Mutating a minibinder against a bacterial thiamine pyrophosphate enzyme domain

The target was a bacterial thiamine pyrophosphate enzyme N-terminal TPP-binding domain-containing protein.

Target sequence: MPRKPAGVPRVNAPPAPIAAAASRYSPEVAAAIAEECAKAGIELVASLPDDWIAPTIAAFDGDPRFRHVPVNREESAIGLCSGAFLAGTGALALMGASGLMTLVYAITKINYTYEIPVFILITQRGSLDDGAKFHVSNGLYLDQVMRSIDLPNVTIDSRDRLPLIGEAYAHSRKISRPTVAVLSRKLLQGLA

Starting binder: GWKLDRVTVDDFEDDDDGDRVTLFTFYFKNPDDPDAVLEAKFLQIEDPDGDLDLFEIKPEEVR

The two are predicted to dock like this:
Amino acid sequence: MPRKPAGVPRVNAPPAPIAAAASRYSPEVAAAIAEECAKAGIELVASLPDDWIAPTIAAFDGDPRFRHVPVNREESAIGLCSGAFLAGTGALALMGASGLMTLVYAITKINYTYEIPVFILITQRGSLDDGAKFHVSNGLYLDQVMRSIDLPNVTIDSRDRLPLIGEAYAHSRKISRPTVAVLSRKLLQGLA
Amino acid sequence: GWKLDRVTVDDFEDDDDGDRVTLFTFYFKNPDDPDAVLEAKFLQIEDPDGDLDLFEIKPEEVR
């Protein structure tokens, strides 16, 4: 059976065209997301890369209200945000849906056991409007995985739902457990 | 009051037992006393079997 070739590079997608350049994802929505996070009292952002949120990561990195910390592993984002809570600092873990799929053990072992809130903001990878084939399993199983460990979550699929960011953050602190907000592609593209 | 100033994340492997260790350090500053620094430190430890835990290193004022 054929196997995926090792080391196949991806073409870097976001360079601006000469005539007029815009990311496929909206800097205005990214700034609106950052504004809701600041209003909620989030000061620290632990991030892992995901193409849909590159403008969002850039918005946090360029905004002096936030300390943006890119991390190498999803567990480090959770550990950093857990430490932030214990130190009295509001924090956000920002990643793709596949990253959340890897966190079931960390969440149940650490956050559920020690009752430490963490707010996690993820992309809705694998939805019907996501063309990437390797994300199809995320769309099939993400909701089931979150349900299986009683992980509260909300989908933010339009600009008028952005205030749910602060509500999900506050809910995590009320229940002393993690919560998740899921960002749709259309929202991030500025189309919703 | 105290304001978050800087955060560091340091990864290493303990040569004696193979644990993967991540040290999170939070530095706080006091706007009314720029020489004062406060630190909070946490360790995330993953042993070679994948067992994961989080520990607080008791904070101590540096200045």
């Amino acid at each position: 059976m054929p196997r995926k070739p090792a080391g196949v590079p991806r073409v870097n997608a976001p360079p601006a065209p000469i005539a007029a350049a815009a990311s496929r994802y909206s800097p205005e929505v990214a700034a609106a997301i950052a504004e809701e996070c600041a209003k909620a009292g989030i000061e620290l952002v632990a991030s892992l890369p995901d193409d849909w949120i590159a403008p969002t990561i850039a918005a946090f990195d360029g905004d002096p209200r936030f300390r943006h910390v890119p991390v190498n592993r999803e567990e480090s984002a959770i550990g950093l945000c857990s430490g932030a809570f214990l130190a009295g600092t509001g924090a956000l873990a920002l990643m793709g849906a596949s990253g959340l799929m890897t966190l079931v053990y960390a969440i149940t072992k650490i956050n559920y056991t020690y009752e430490i809130p963490v707010f996690i903001l993820i992309t809705q990878r694998g939805s019907l409007d996501d063309g990437a084939k390797f994300h199809v399993s995320n769309g099939l199983y993400l909701d089931q995985v979150m349900r299986s460990i009683d992980l509260p979550n909300v989908t933010i699929d339009s600009r008028d739902r952005l205030p749910l960011i602060g509500e999900a953050y506050a809910h995590s602190r009320k229940i002393s457990r993690p919560t998740v907000a899921v960002l749709s592609r259309k929202l991030l593209q500025g189309l919703a | 009051g105290w304001k978050l100033d800087r955060v560091t994340v340091d990864d290493f492997e303990d040569d004696d037992d193979g644990d993967r260790v991540t040290l999170f350090t939070f530095y706080f500053k006091n706007p009314d006393d720029p020489d004062a620094v406060l630190e909070a430190k946490f360790l995330q430890i993953e042993d070679p079997d994948g067992d994961l835990d989080l520990f607080e290193i008791k904070p101590e004022e540096v200045r």

Every structure and change in binding described here was computed, not measured.

Trial 1 made L4M+D51L in the starting binder, the first reference. Its Leu4 lay against target Arg67 and Thr89, while Asp51 hydrogen-bonded to target Tyr105 and formed a salt bridge with Lys109. The predicted call was worse. Met4 additionally reached target Glu43 and Leu44, but Leu51 only grazed its partners, so the lost polar bonds may have outweighed the extra packing.

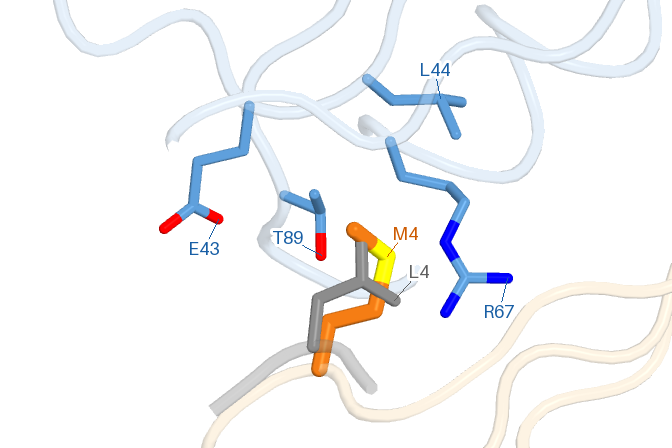
L4M beside target Glu43, Leu44, Arg67 and Thr89, with the old side chain gray, the new one orange and target residues blue. Each close-up shows one of several predicted models, with close polar atoms joined by dashes; some don't hold up in repeat predictions, and the text doesn't count them.

Trial 2, F24Q+F26H, changed the binder's second strand, where Phe24 covered target Ser76, Gly79 and Leu80, and Phe26 covered Leu44, Leu80, Gly83 and Ala84. Carrying these mutations, the binder was predicted to bind far worse than the reference. It could not be placed reliably. Small helix residues such as glycine and alanine leave room for broad hydrophobic rings, and polar replacements probably suited that surface poorly.

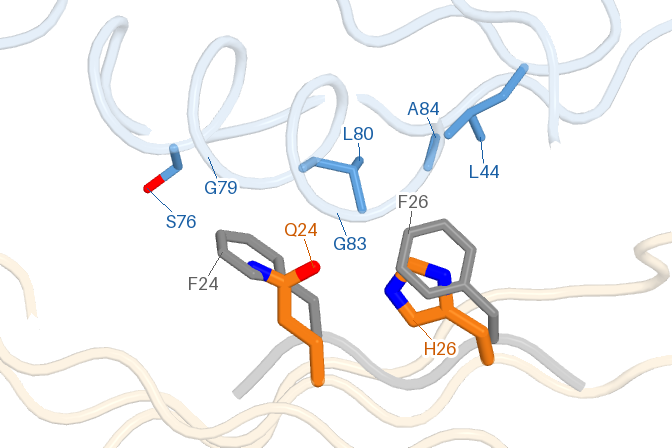
F24Q+F26H laid onto the reference pose, near target Leu44, Ser76, Gly79, Leu80, Gly83 and Ala84.

Trial 3, L4Q+F26L, replaced the binder's leucine beside target Arg67 and Thr89, and its ring over Gly83 and Ala84. With these mutations, the complex was expected to be much less stable. No dependable pose emerged. Leucine is hydrophobic but may not fill a phenylalanine's space, although the polar Gln4 could also have been responsible.

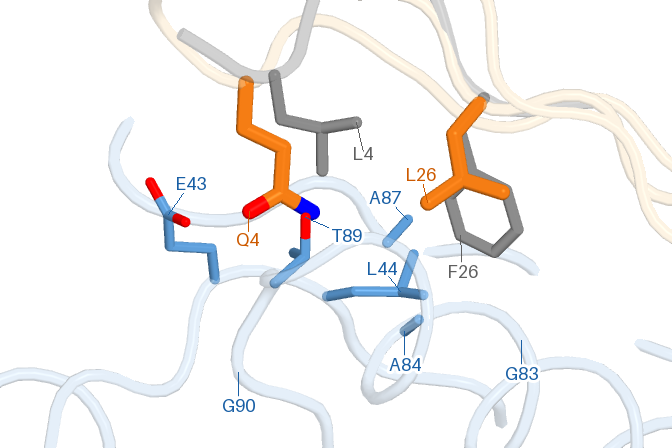
L4Q+F26L laid onto the reference pose, near target Glu43, Leu44, Gly83, Ala84, Ala87 and Thr89.

Trial 4, Q44N+E46Q, altered the third strand. Binder Gln44 hydrogen-bonded to the backbone of target Glu75, and Glu46 formed a salt bridge with Arg73. The pair was predicted to be detrimental to binding. The shorter Asn44 only brushed the target, while Gln46 held Arg73 by a neutral hydrogen bond. Both reach and charge plausibly mattered.

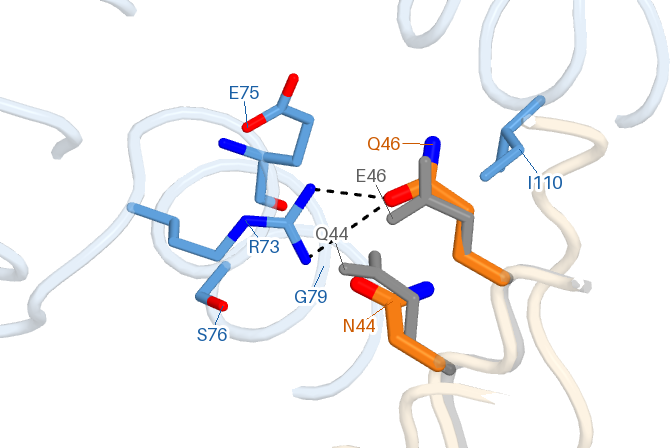
Q44N+E46Q near target Arg73, Glu75, Ser76, Gly79 and Ile110.

Trial 5 was A40L+D51G. Binder Ala40 scarcely met target Ala87, and Asp51 bonded to Tyr105 and Lys109. The computed verdict was worse. Leu40 packed against Ala87, but Gly51 had no side chain to make the aspartate's bonds. The binder's backbone gained a hydrogen bond to Tyr105 at Gly50 and lost one to Lys109 at Leu52. Losing the grip on the lysine was a likely cost.

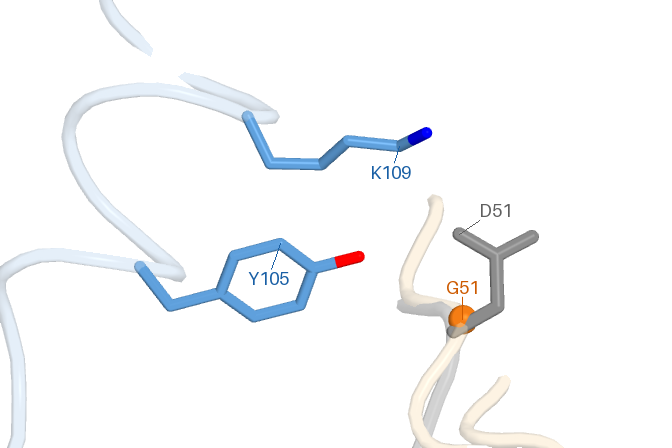
D51G beside target Tyr105 and Lys109.

Trial 6, V7L+F26D, changed binder Val7, which rested on target Leu44 and Val69, and Phe26, which filled the neighboring hydrophobic patch. This variant was predicted to bind far worse than the reference. Its placement was uncertain. Burying a carboxylate among nonpolar residues is costly, making Asp26 the likelier cause, though Leu7 was not tested alone.

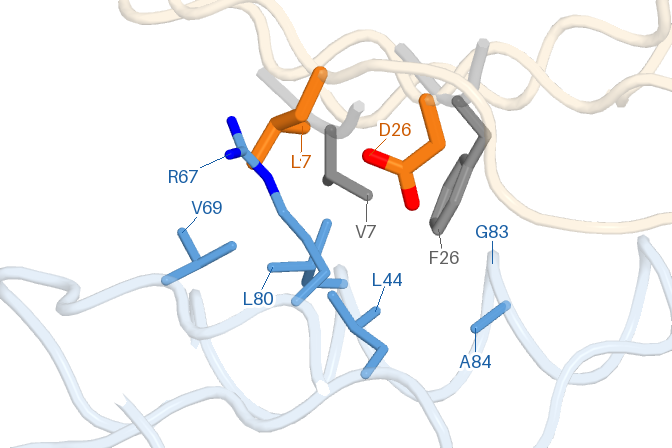
V7L+F26D near target Leu44, Arg67, Val69, Leu80, Gly83 and Ala84.

Trial 7, L4F+R6D, changed the first strand. Binder Leu4 packed against target Arg67 and Thr89, while Arg6 made only glancing contact with Arg67. With both mutations, the modelled complex became more stable. Phe4 extended the packing to target Glu43, Asp6 formed a salt bridge with Arg67, and the backbone hydrogen bond to that arginine moved from binder Asp5 to Val7. A larger ring and a complementary charge could each have helped. This design became the reference.

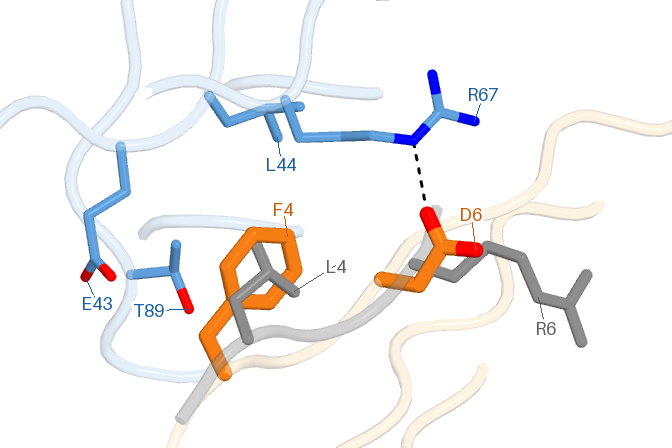
L4F+R6D near target Glu43, Leu44, Arg67 and Thr89.

Trial 8, E46D+D51W, replaced the binder's acids paired with target Arg73 and with Tyr105 and Lys109. The combination was predicted to be strongly detrimental. Asp46 kept the salt bridge to Arg73, whereas Trp51 lost the one to Lys109 and hardly met Tyr105. That pointed to position 51, where bulk apparently could not substitute for polar bonding.

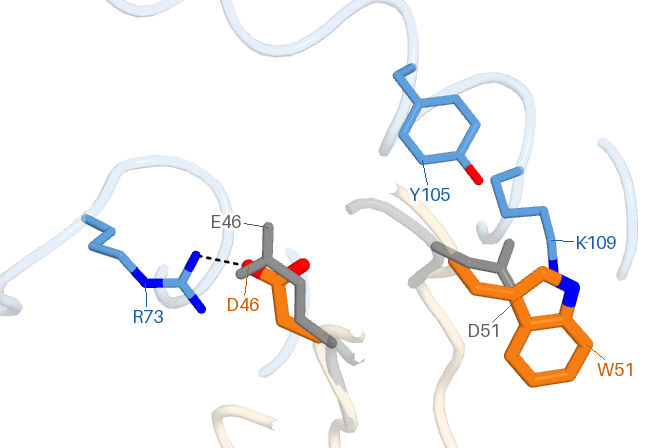
E46D+D51W near target Arg73, Tyr105 and Lys109.

Trial 9 was E46L+D53P. Binder Glu46 paired with target Arg73, and Asp53 hydrogen-bonded to and packed against Tyr114. The predicted call was far worse. The model found no trustworthy arrangement. Leucine cannot form a salt bridge, and proline, lacking a backbone NH, may also have distorted the binder's fourth strand.

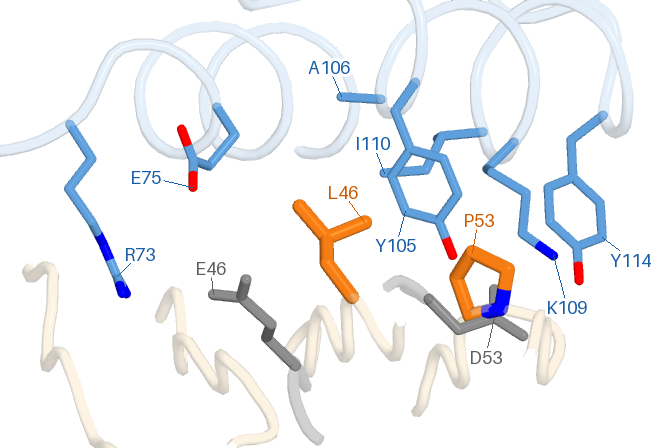
E46L+D53P near target Arg73, Glu75, Lys109, Ile110 and Tyr114.

Trial 10, Q44A+E46N, revisited the binder residues bonded to the target's Glu75 backbone and Arg73. Carrying this pair, the binder was expected to bind far worse than the reference. Neither new residue kept a lasting contact, and binder Asp53 lost its hydrogen bond to target Tyr114. Compared with trial 4, still shorter side chains seemed to release this region more completely.

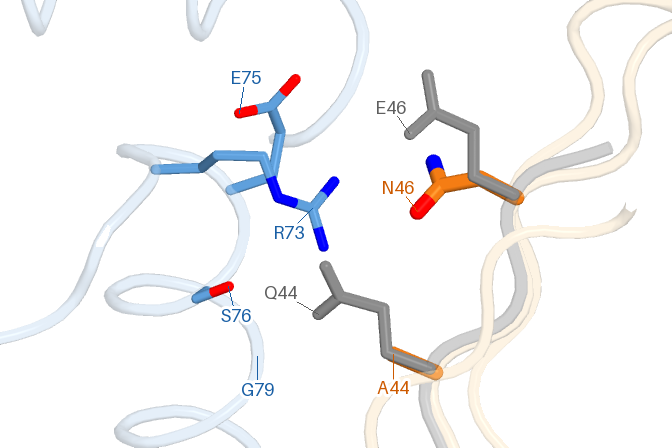
Q44A+E46N near target Arg73, Glu75, Ser76 and Gly79.

Trial 11 was V7Y+D51E. In the reference, binder Val7 packed against target Leu44 and Leu80 and made a backbone hydrogen bond to Arg67, while Asp51 held Tyr105 and Lys109. The mutant complex was predicted to be much less stable. Its geometry remained unresolved. Tyrosine may have crowded the valine's site, or the longer glutamate may have misplaced an otherwise suitable charge.

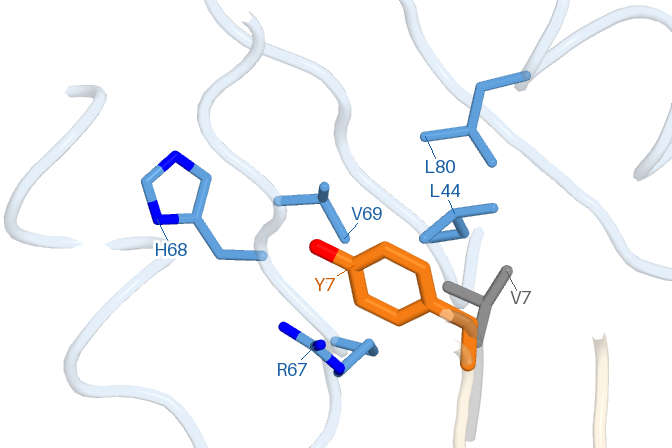
V7Y laid onto the reference pose, near target Leu44, Arg67, His68, Val69 and Leu80.

Trial 12, F4H+D6Q, replaced the binder's ring against target Glu43, Arg67 and Thr89, and its acid paired with Arg67. These mutations were computed to be highly detrimental to binding. His4 no longer reached Glu43, Gln6 only skimmed Arg67, and binder Val7 lost its backbone bond to Arg67 and its packing on Leu80. This supported the reading of trial 7, again without separating the two positions.

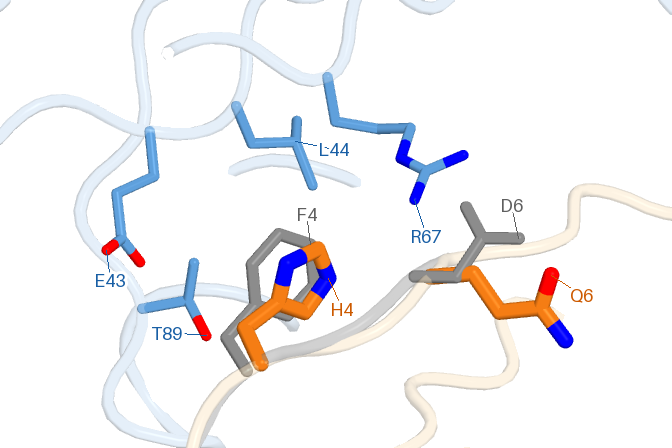
F4H+D6Q near target Glu43, Leu44, Arg67 and Thr89, with the old binder laid onto the new pose.

Trial 13 was V9F+L54I. Binder Val9 touched target Leu80, and Leu54 touched Ile110. The predicted verdict was far worse. Phe9 left Leu80 for target Val69 and Val71, while Ile54 kept Ile110 and added Gly79 and Tyr114. The contacts did not readily explain the result, although the altered shapes may have strained the fit.

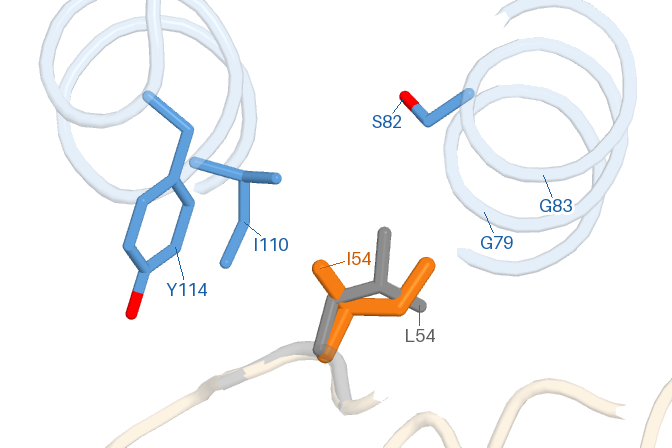
L54I near target Gly79, Ser82, Gly83, Ile110 and Tyr114, with the old binder laid onto the new pose.

Trial 14 was R20E+E61I. Binder Arg20 lay against target Arg73, putting like charges together, while Glu61 had no persistent target contact. So mutated, the binder was predicted to bind better than the reference. Glu20 formed a salt bridge with Arg73, and Ile61 stayed out of the interface. Turning repulsion into attraction was the likeliest explanation, though R20E was not tested alone. Both mutations passed into the new reference.

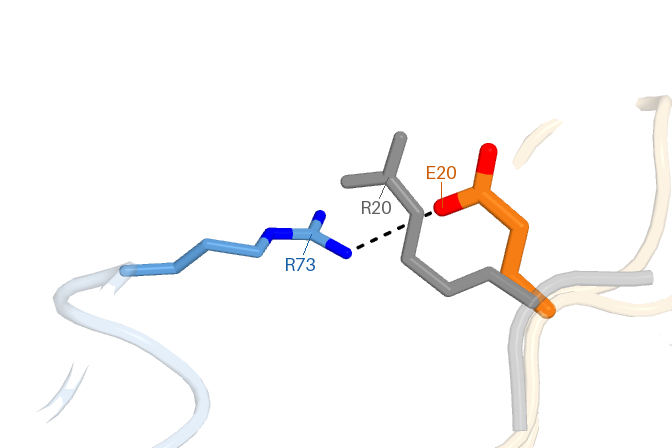
R20E beside target Arg73.

Trial 15 was D32E+F42V. Binder Asp32 sat in a loop without steady target contact, and Phe42 covered target Gly83, Leu86 and Ala87. The modelled complex was about as stable as before. Glu32 likewise stayed clear, and Val42 retained only Gly83. Binder Phe28 gained packing on target Gly88 and Thr89, and Ala40 on Ala87, perhaps offsetting this and other lost packing. The reference was kept.

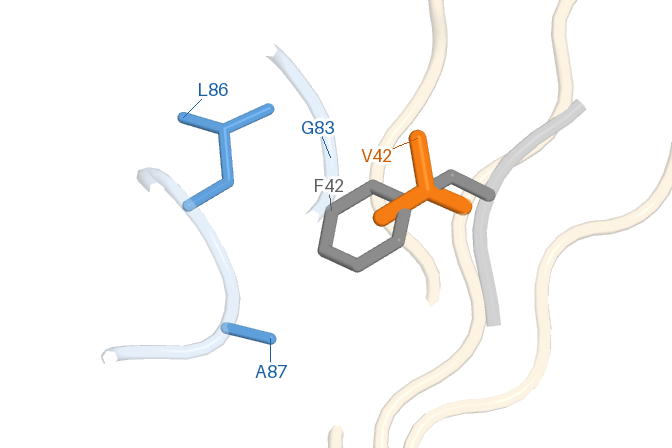
F42V near target Gly83, Leu86 and Ala87.

The best design overall came from trial 14 and carried L4F+R6D+R20E+E61I. It had a confidently modelled interface and was predicted to bind better than the starting binder.

Final binder: GWKFDDVTVDDFEDDDDGDEVTLFTFYFKNPDDPDAVLEAKFLQIEDPDGDLDLFEIKPEIVR

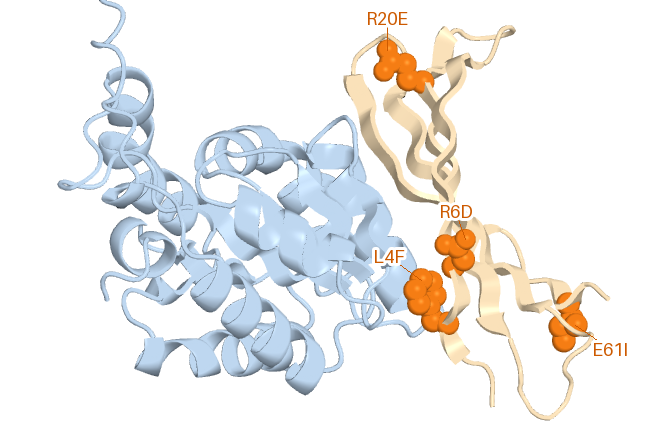
The whole final complex, with the target pale blue, the binder pale orange and side chains that differ from the start as orange spheres.

For this target, the predictions favored a hydrophobic strand face bordered by acids. At its center, binder Phe24 and Phe26 covered the target helix around Gly79, Leu80, Gly83 and Ala84, supported by compact valines at 7 and 9 and leucine at 54. Phe4 suited the edge near target Glu43 and Thr89, while position 42 tolerated valine. Around this core, the favored binder residues were Asp6 for target Arg67, Glu20 and Glu46 for Arg73, Asp51 for Tyr105 and Lys109, Asp53 for Tyr114, and a glutamine at 44 long enough to reach the Glu75 backbone.

Because mutations came in pairs, individual assignments remain inferences. The predictions argued against positive charges facing the target's arginines, smaller or polar replacements for the central rings, bulky aromatics at binder positions 7 and 9, proline at 53, shortening Gln44, and replacing Asp51 even when packing was gained elsewhere.